The target is a GIY-YIG domain-containing protein from the Bacteroidota/Chlorobiota group.

Target sequence: MFDELEKYKQKDHFFFMGEEEEIYSVCNAPRAESGVYIVYALQGGGIELVYIGSSGKVNNKGKIRHQLGGLYDEIVGLHMFAKETRKKSLGQKLKAEKIEALDVYWYVTLDSENKDIPLFVKATIMQRFYEMSGRLPRWNKEF

Starting nanobody, numbered sequentially along the chain: DVQLVESGGGLVQPGGSLRLSCAASESIFKKKAMAWYRQGPGEQRELVAVIIGKTVAFYADSVKGRFTISRDNAKNMVYLLMSNLRPEDTAVYYCNRNSMRPWGQGTQVTVSS

Structure prediction before any mutation:
């Protein structure tokens, strides 16, 4: 886990197992909030960080631009994958990689108590991951 | 109305073993994922182990090879067998599914010489 994320009060996680459920039915992320999320793959008896993502922007007039559907829609829209592969079911993608479940953590970074730009927070934890592992998470193709 | 009762914690020497138990209300138990979490002093609650269905288990790197999660669906029980315990395993241990409220009170594990 990343110590930088401990300060956020609005945070949670959920598991997605693929077989008997859809990600939209288990995702507990808020639909009107902005921040970051981290995807862990449960595979081969281990847990691997495979993706770091974000939702929400601030414009050149200082306005917060929540993406429609917030963190919820970013996650259930499968933005961790390329657009052309989003048509395949998430269960099929997981099976192809022999991933048995996902564990998705999300954090609201832009609220009444914290004014942290989601992309900045994402970049900070991406940099921490790069320093620790010498690479990006394997679903973050580039940064 | 989900209720979760953790038990089996205690004081143990480094290298020792403990078996934690979790009694869960039947409403959430079926074939869903169940997990053990732990929270050390001043730390965030972290995932320790997950069991999916009856036998498919996953572990945090820090406990892999030392801890074993299991479940008994007939008794609505989840277990965590902890062996070769280290001081850094000292924490309050919780069971849950998908980090859902309410949390149980947890069970304290203290590993100290």
């Amino acid at each position: 886990m990343f110590d930088e994320l401990e300060k956020y009060k609005q945070k949670d996680h959920f598991f997605f197992m693929g077989e008997e459920e859809e990600i939209y039915s288990v995702c507990n992320a808020p639909r009107a909030e902005s921040g970051v999320y981290i995807v862990y793959a449960l595979q081969g008896g281990g847990i691997e960080l495979v993706y770091i993502g974000s939702s929400g922007k601030v414009n050149n007039k200082g306005k917060i631009r929540h993406q429609l559907g917030g963190l919820y829609d970013e996650i259930v829209g499968l933005h961790m994958f390329a657009k052309e592969t989003r048509k395949k079911s998430l269960g099929q993608k997981l099976k192809a990689e022999k991933i048995e479940a996902l564990d998705v953590y999300w954090y609201v970074t832009l609220d009444s108590e914290n004014k942290d730009i989601p992309l900045f927070v994402k970049a900070t934890i991406m940099q921490r991951f790069y320093e620790m592992s010498g690479r990006l998470p394997r679903w973050n193709k580039e940064f | 109305d989900v209720q979760l009762v953790e038990s089996g914690g205690g004081l143990v020497q480094p290298g020792g073993s403990l078996r934690l138990s979790c009694a869960a209300s039947e409403s959430i138990f079926k074939k869903k994922a169940m997990a053990w979490y732990r929270q050390g002093p001043g730390e965030q609650r972290e995932l320790v182990a997950v069991i999916i269905g009856k036998t498919v288990a996953f572990y945090a790197d820090s406990v892999k090879g030392r801890f074993t999660i299991s479940r008994d669906n007939a008794k609505n029980m989840v277990y965590l067998l902890m062996s070769n315990l280290r001081p850094e395993d000292t924490a309050v241990y919780y069971c849950n599914r998908n980090s859902m409220r309410p949390w149980g009170q947890g069970t304290q594990v203290t590993v100290s010489s």

Every structure and binding effect described here is computed, and nothing has been measured.

Q: In the binder's CDR2, Val50 rests against the target's Phe15 and Leu42. What does Val50 to Met do?

A: Predicted affinity falls, so the starting design remains the incumbent, the best so far. The variant cannot be placed reliably on the target, perhaps because methionine is too long for this space.

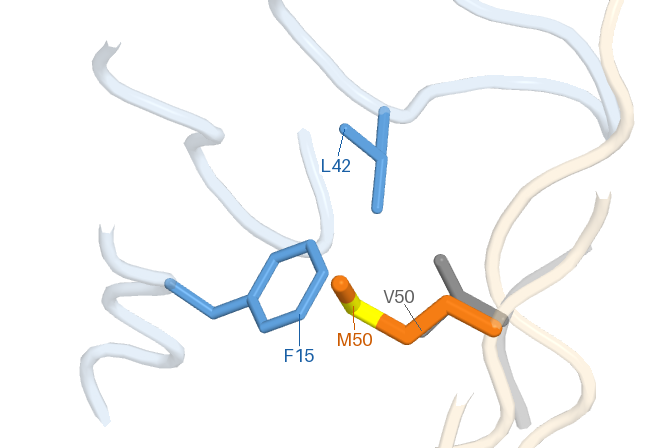
Val50 to Met near Phe15 and Leu42, with the variant laid onto the earlier pose (old side chain gray, new orange, target blue). Throughout, dashed lines are the polar contacts of just the one model drawn; some don't hold up in repeat predictions, and the text doesn't count them.

Q: What about Lys31 to Arg, Val56 to Ser and Asn98 to Arg together? Lys31 has no stable partner, Val56 grazes the target's Glu100, and CDR3's Asn98 lies against target Phe14 and Phe15, hydrogen bonding to the latter's backbone.

A: The modelled interface improves, and all three mutations are carried forward. Arg98 makes a backbone hydrogen bond to target His13 and reaches Val26 in a helix, while Arg31 and Ser56 engage no more than their predecessors. No single mutation can be credited.

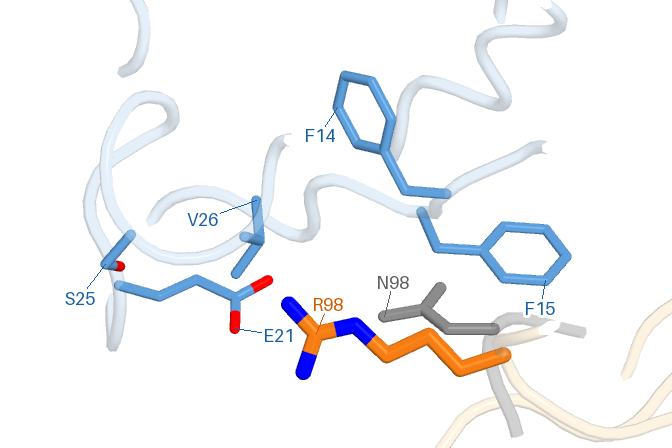
Asn98 to Arg, with target Phe14, Phe15, Glu21 and Val26.

Q: Phe58 in CDR2 covers target Leu42, Gln43, Gly45, Gly46 and Glu100. How does Phe58 to Tyr fare?

A: It is inferior by the score and is dropped. No dependable pose emerges, so contacts cannot explain the cost of the added hydroxyl.

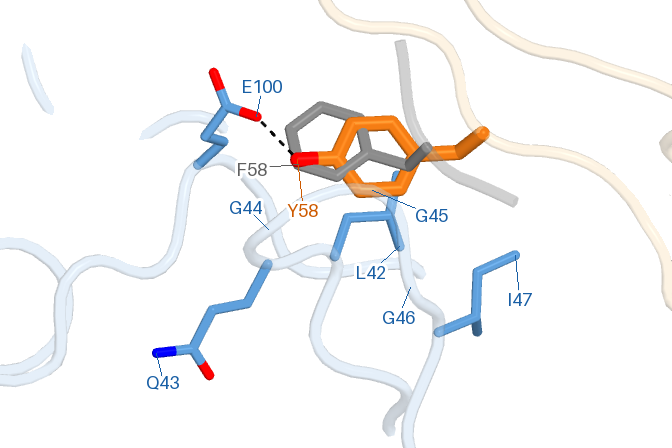
Phe58 to Tyr, with target Leu42 through Ile47 and Glu100.

Q: The next step combines Ala35 to Arg, Ser56 to Lys and Ser99 to Arg. Ala35 brushes target Phe15, Ser56 brushes Glu100, and Ser99 hydrogen bonds to Asp12. What happens?

A: Computed binding goes down sharply, and the incumbent stays. The binder's placement becomes uncertain. Long, charged side chains may crowd sites that held small ones, though the blame cannot be divided.

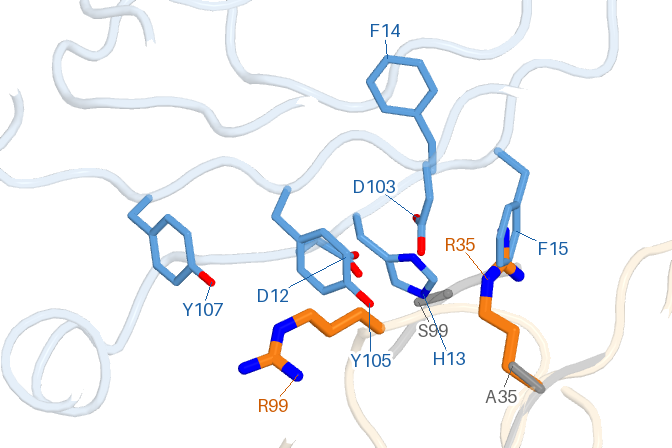
Ser99 to Arg and Ala35 to Arg near target Asp12, His13 and Phe15, with the variant laid onto the earlier pose.

Q: What does Val50 to Tyr do where valine meets the target's Phe15 and Leu42?

A: Predicted affinity falls steeply, and valine stays. As with methionine, there is no trustworthy pose, which suggests little spare room between these target strands.

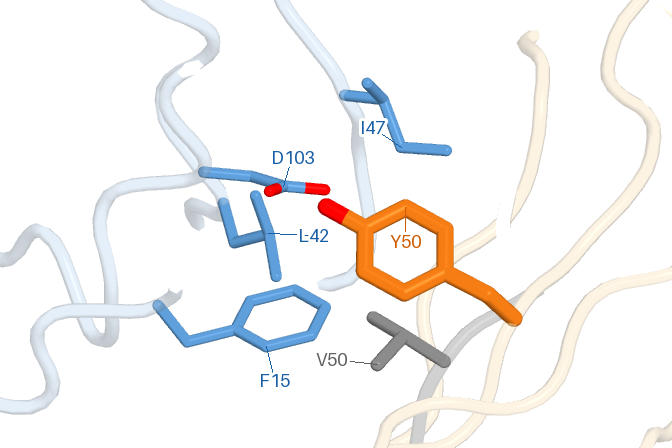
Val50 to Tyr, with target Phe15, Leu42 and Ile47.

Q: Ser99 in CDR3 hydrogen bonds to target Asp12. What follows from Ser99 to Leu?

A: The modelled interface deteriorates, so serine is kept. Leucine touches target Lys11, Asp12 and Tyr105 and makes a backbone hydrogen bond to Asp12, but the binder shifts and its Val50 leaves target Leu42. A small polar side chain probably suits this spot better.

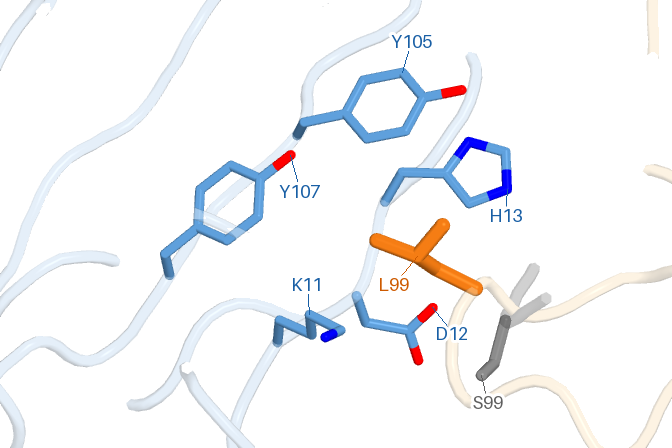
Ser99 to Leu near target Lys11, Asp12 and Tyr105, with the old binder laid onto the new pose.

Q: Ala33 in CDR1 sits against target Phe15. What is the effect of Ala33 to Leu?

A: Computed binding goes up, making this the incumbent. Leu33 touches both Phe15 and Met17 of the target, and the binder's Leu47 also comes onto Phe15. The larger side chain likely buries more of this hydrophobic patch.

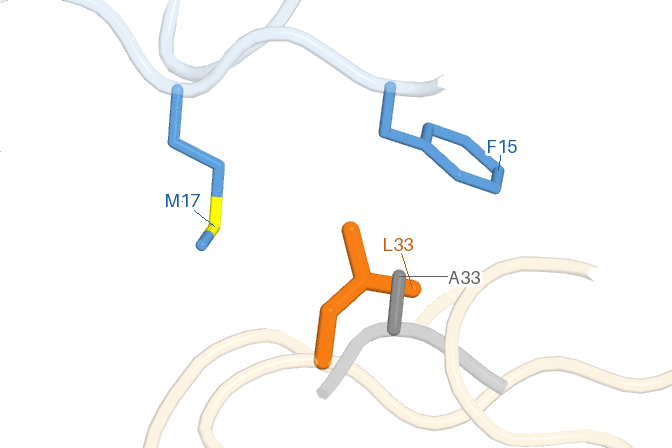
Ala33 to Leu, with target Phe15 and Met17.

Q: What about Leu33 to Arg, Tyr59 to Phe and Arg98 to Val? Leu33 covers target Phe15 and Met17, and Tyr59 pairs backbone to backbone with Gly45 and Ile47. Arg98 now hydrogen bonds to the Phe15 backbone and forms a salt bridge with Glu21.

A: This combination is far inferior by the score and is discarded. It finds no convincing position on the target. A charge on the hydrophobic patch and the loss of Arg98's polar group are both plausible causes.

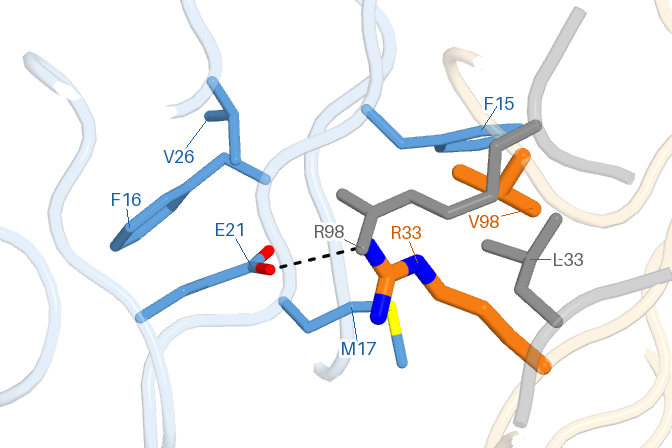
Leu33 to Arg and Arg98 to Val, with target Phe15, Met17 and Glu21.

Q: With Val50 still against the target's Phe15 and Leu42, how does Val50 to Thr compare?

A: Predicted affinity is essentially unchanged, and the incumbent keeps valine. Threonine holds on to Phe15 but loses Leu42. It shares valine's size and branching, so shape may matter more here than strict hydrophobicity.

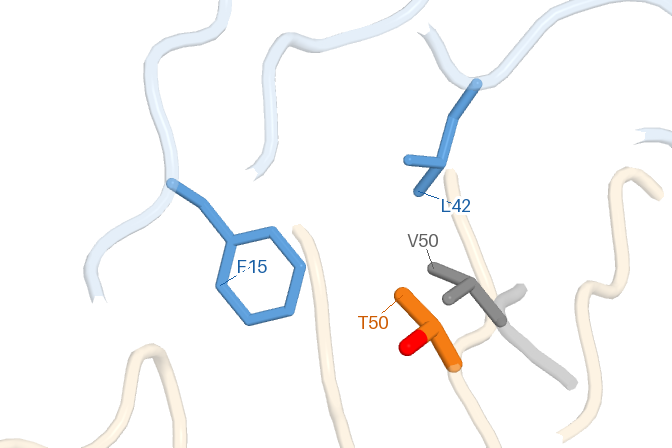
Val50 to Thr, with target Phe15 and Leu42.

Q: Ile52 in CDR2 leans on target Glu100. What comes of Ile52 to Phe?

A: The modelled interface deteriorates badly, and isoleucine stays. The pose is unresolved, possibly because a rigid ring cannot fit where the branched chain sits.

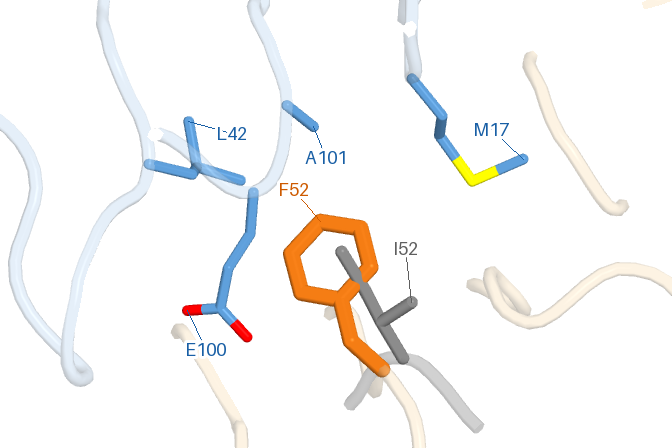
Ile52 to Phe, with target Met17, Leu42 and Glu100.

Q: Phe58 currently touches target Leu42, Gln43, Gly45 and Glu100. What does Phe58 to Trp do?

A: Computed binding goes down a long way, and the mutation is rejected. Tryptophan spreads along the target from Leu42 to Ile47 but misses Glu100, while the binder's Val50 and Leu47 lose their contacts with target Leu42 and Ile47. The bigger ring may displace its neighbours.

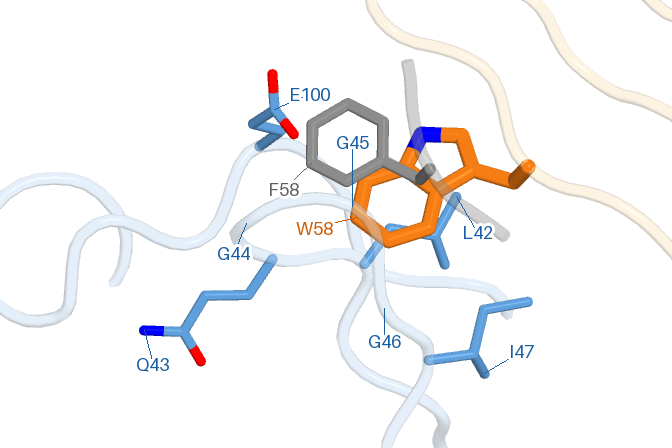
Phe58 to Trp, with target Leu42 through Ile47 and Glu100.

Q: Starting from those same Phe58 contacts, how does Phe58 to Tyr fare with Leu33 in the binder?

A: This time it is superior by the score and is adopted. Tyr58 keeps the ring's contacts, adds target Gly46 and Ile47, and hydrogen bonds to Glu100, a natural partner for a hydroxyl. Only Leu33 distinguishes this from the earlier attempt, so it may steady a pose that tyrosine can exploit.

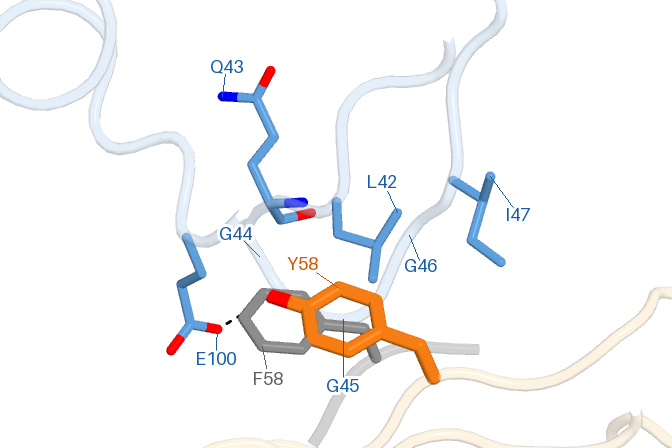
Phe58 to Tyr in the Leu33 design, with target Leu42 through Ile47 and Glu100.

Q: Tyr58 lies along the target's turn between Leu42 and Ile47 and hydrogen bonds to Glu100. What about Tyr58 to Asn?

A: A large fall in predicted affinity leaves tyrosine in place. Asparagine touches target Leu42, Gly45 and Ile47 and bonds to the Gly46 backbone, but loses Gln43 and Glu100. It probably lacks the reach and flat surface to span the site.

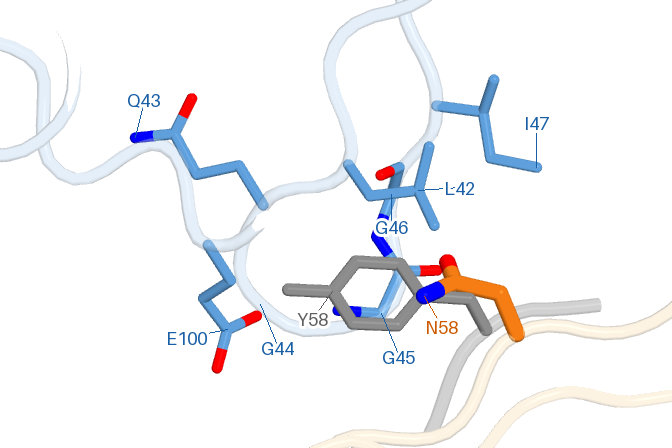
Tyr58 to Asn, with target Leu42 through Ile47 and Glu100.

Q: This step makes Leu33 to Pro, Val50 to Leu and Tyr58 to His. Leu33 touches target Phe15 and Met17, Val50 touches Phe15 and Leu42, and Tyr58 spans the turn and Glu100. What results?

A: The modelled interface deteriorates severely, and none is kept. No reliable pose remains to single out a cause. Proline may distort the binder's backbone, leucine may crowd position 50, and histidine has less reach than tyrosine.

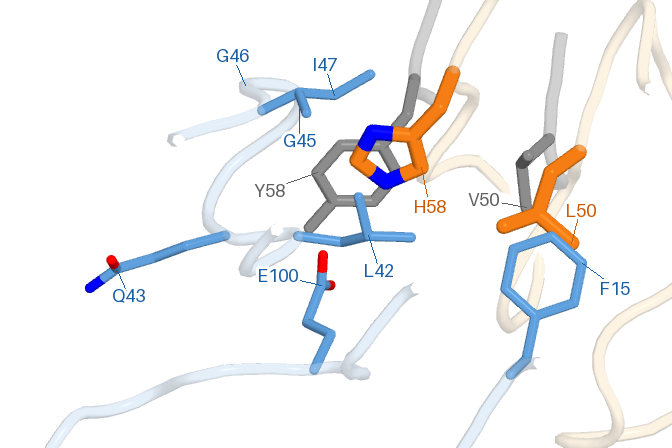
Tyr58 to His and Val50 to Leu, with target Phe15, Leu42, Gly45 and Glu100.

Q: What does Ile52 to Glu do where isoleucine rests on the target's Glu100?

A: Computed binding goes down heavily, so the incumbent stands. The docking is uncertain, but repulsion between the glutamates is a reasonable guess. Since neutral phenylalanine also fares badly, isoleucine's shape probably matters too.

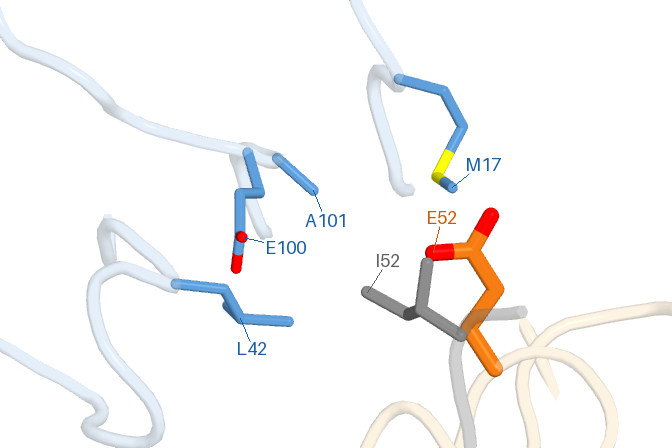
Ile52 to Glu, with target Met17, Leu42 and Glu100.

Q: Arg98 touches target Phe15, hydrogen bonds to its backbone and forms a salt bridge with Glu21. What happens with Arg98 to Asn, the starting residue?

A: Predicted affinity rises, and the mutation is kept. Asn98 retains the backbone bond and nestles against both Phe14 and Phe15, while the binder's Arg31 takes over the salt bridge to Glu21. The shorter side chain seems to fit the strand better, and the earlier triple mutation may have gained despite Arg98.

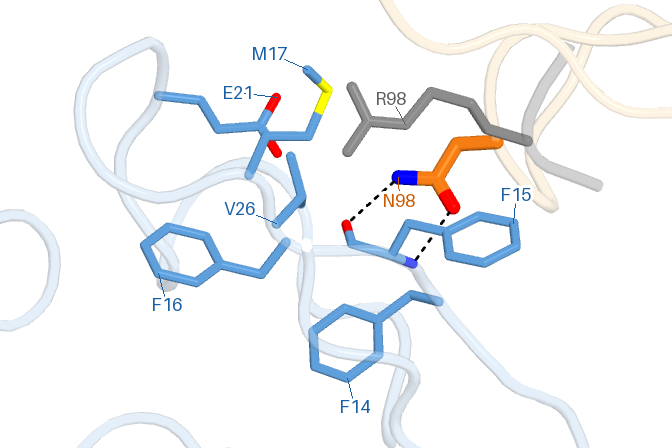
Arg98 to Asn, with target Phe14, Phe15 and Glu21.

This design is the best overall, far superior to the start by the score, and its interface is predicted with confidence. It carries Lys31 to Arg, Ala33 to Leu, Val56 to Ser and Phe58 to Tyr.

Final sequence: DVQLVESGGGLVQPGGSLRLSCAASESIFKRKLMAWYRQGPGEQRELVAVIIGKTSAYYADSVKGRFTISRDNAKNMVYLLMSNLRPEDTAVYYCNRNSMRPWGQGTQVTVSS

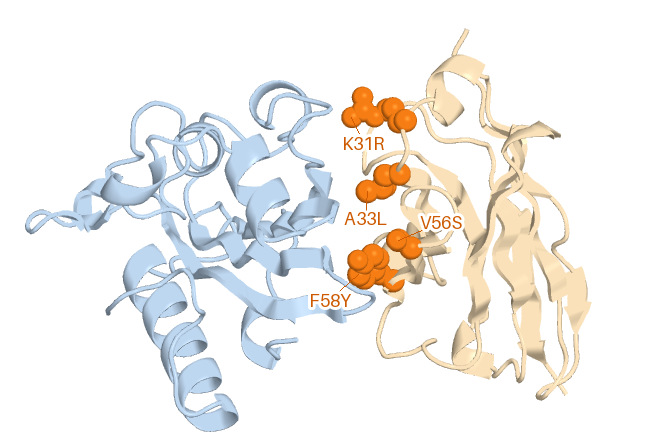
The final complex, with the target pale blue, the binder pale orange and side chains that differ from the start as orange spheres.

The predictions favor a binder that surrounds the target's Phe15 with well-fitted side chains: leucine at 33, which also covers Met17, a small branched residue at 50, and asparagine at 98 to bond with the strand's backbone. Alongside, Ser99 hydrogen bonds to target Asp12, and the framework's Tyr37, never varied, to His13.

At the target's glycine-rich turn and Glu100, they favor tyrosine at 58, given Leu33, and isoleucine at 52. In the final model the binder's Ser56 also hydrogen bonds to Glu100, and its Arg31 and Lys32 pair with target Glu21 and Glu20, though none of these three is tested alone.

They disfavor bulk at binder positions 50 and 99, phenylalanine or glutamate at 52, and tryptophan or asparagine at 58. Arginine at 33 or 35 is also suspect, although it appears only in combinations.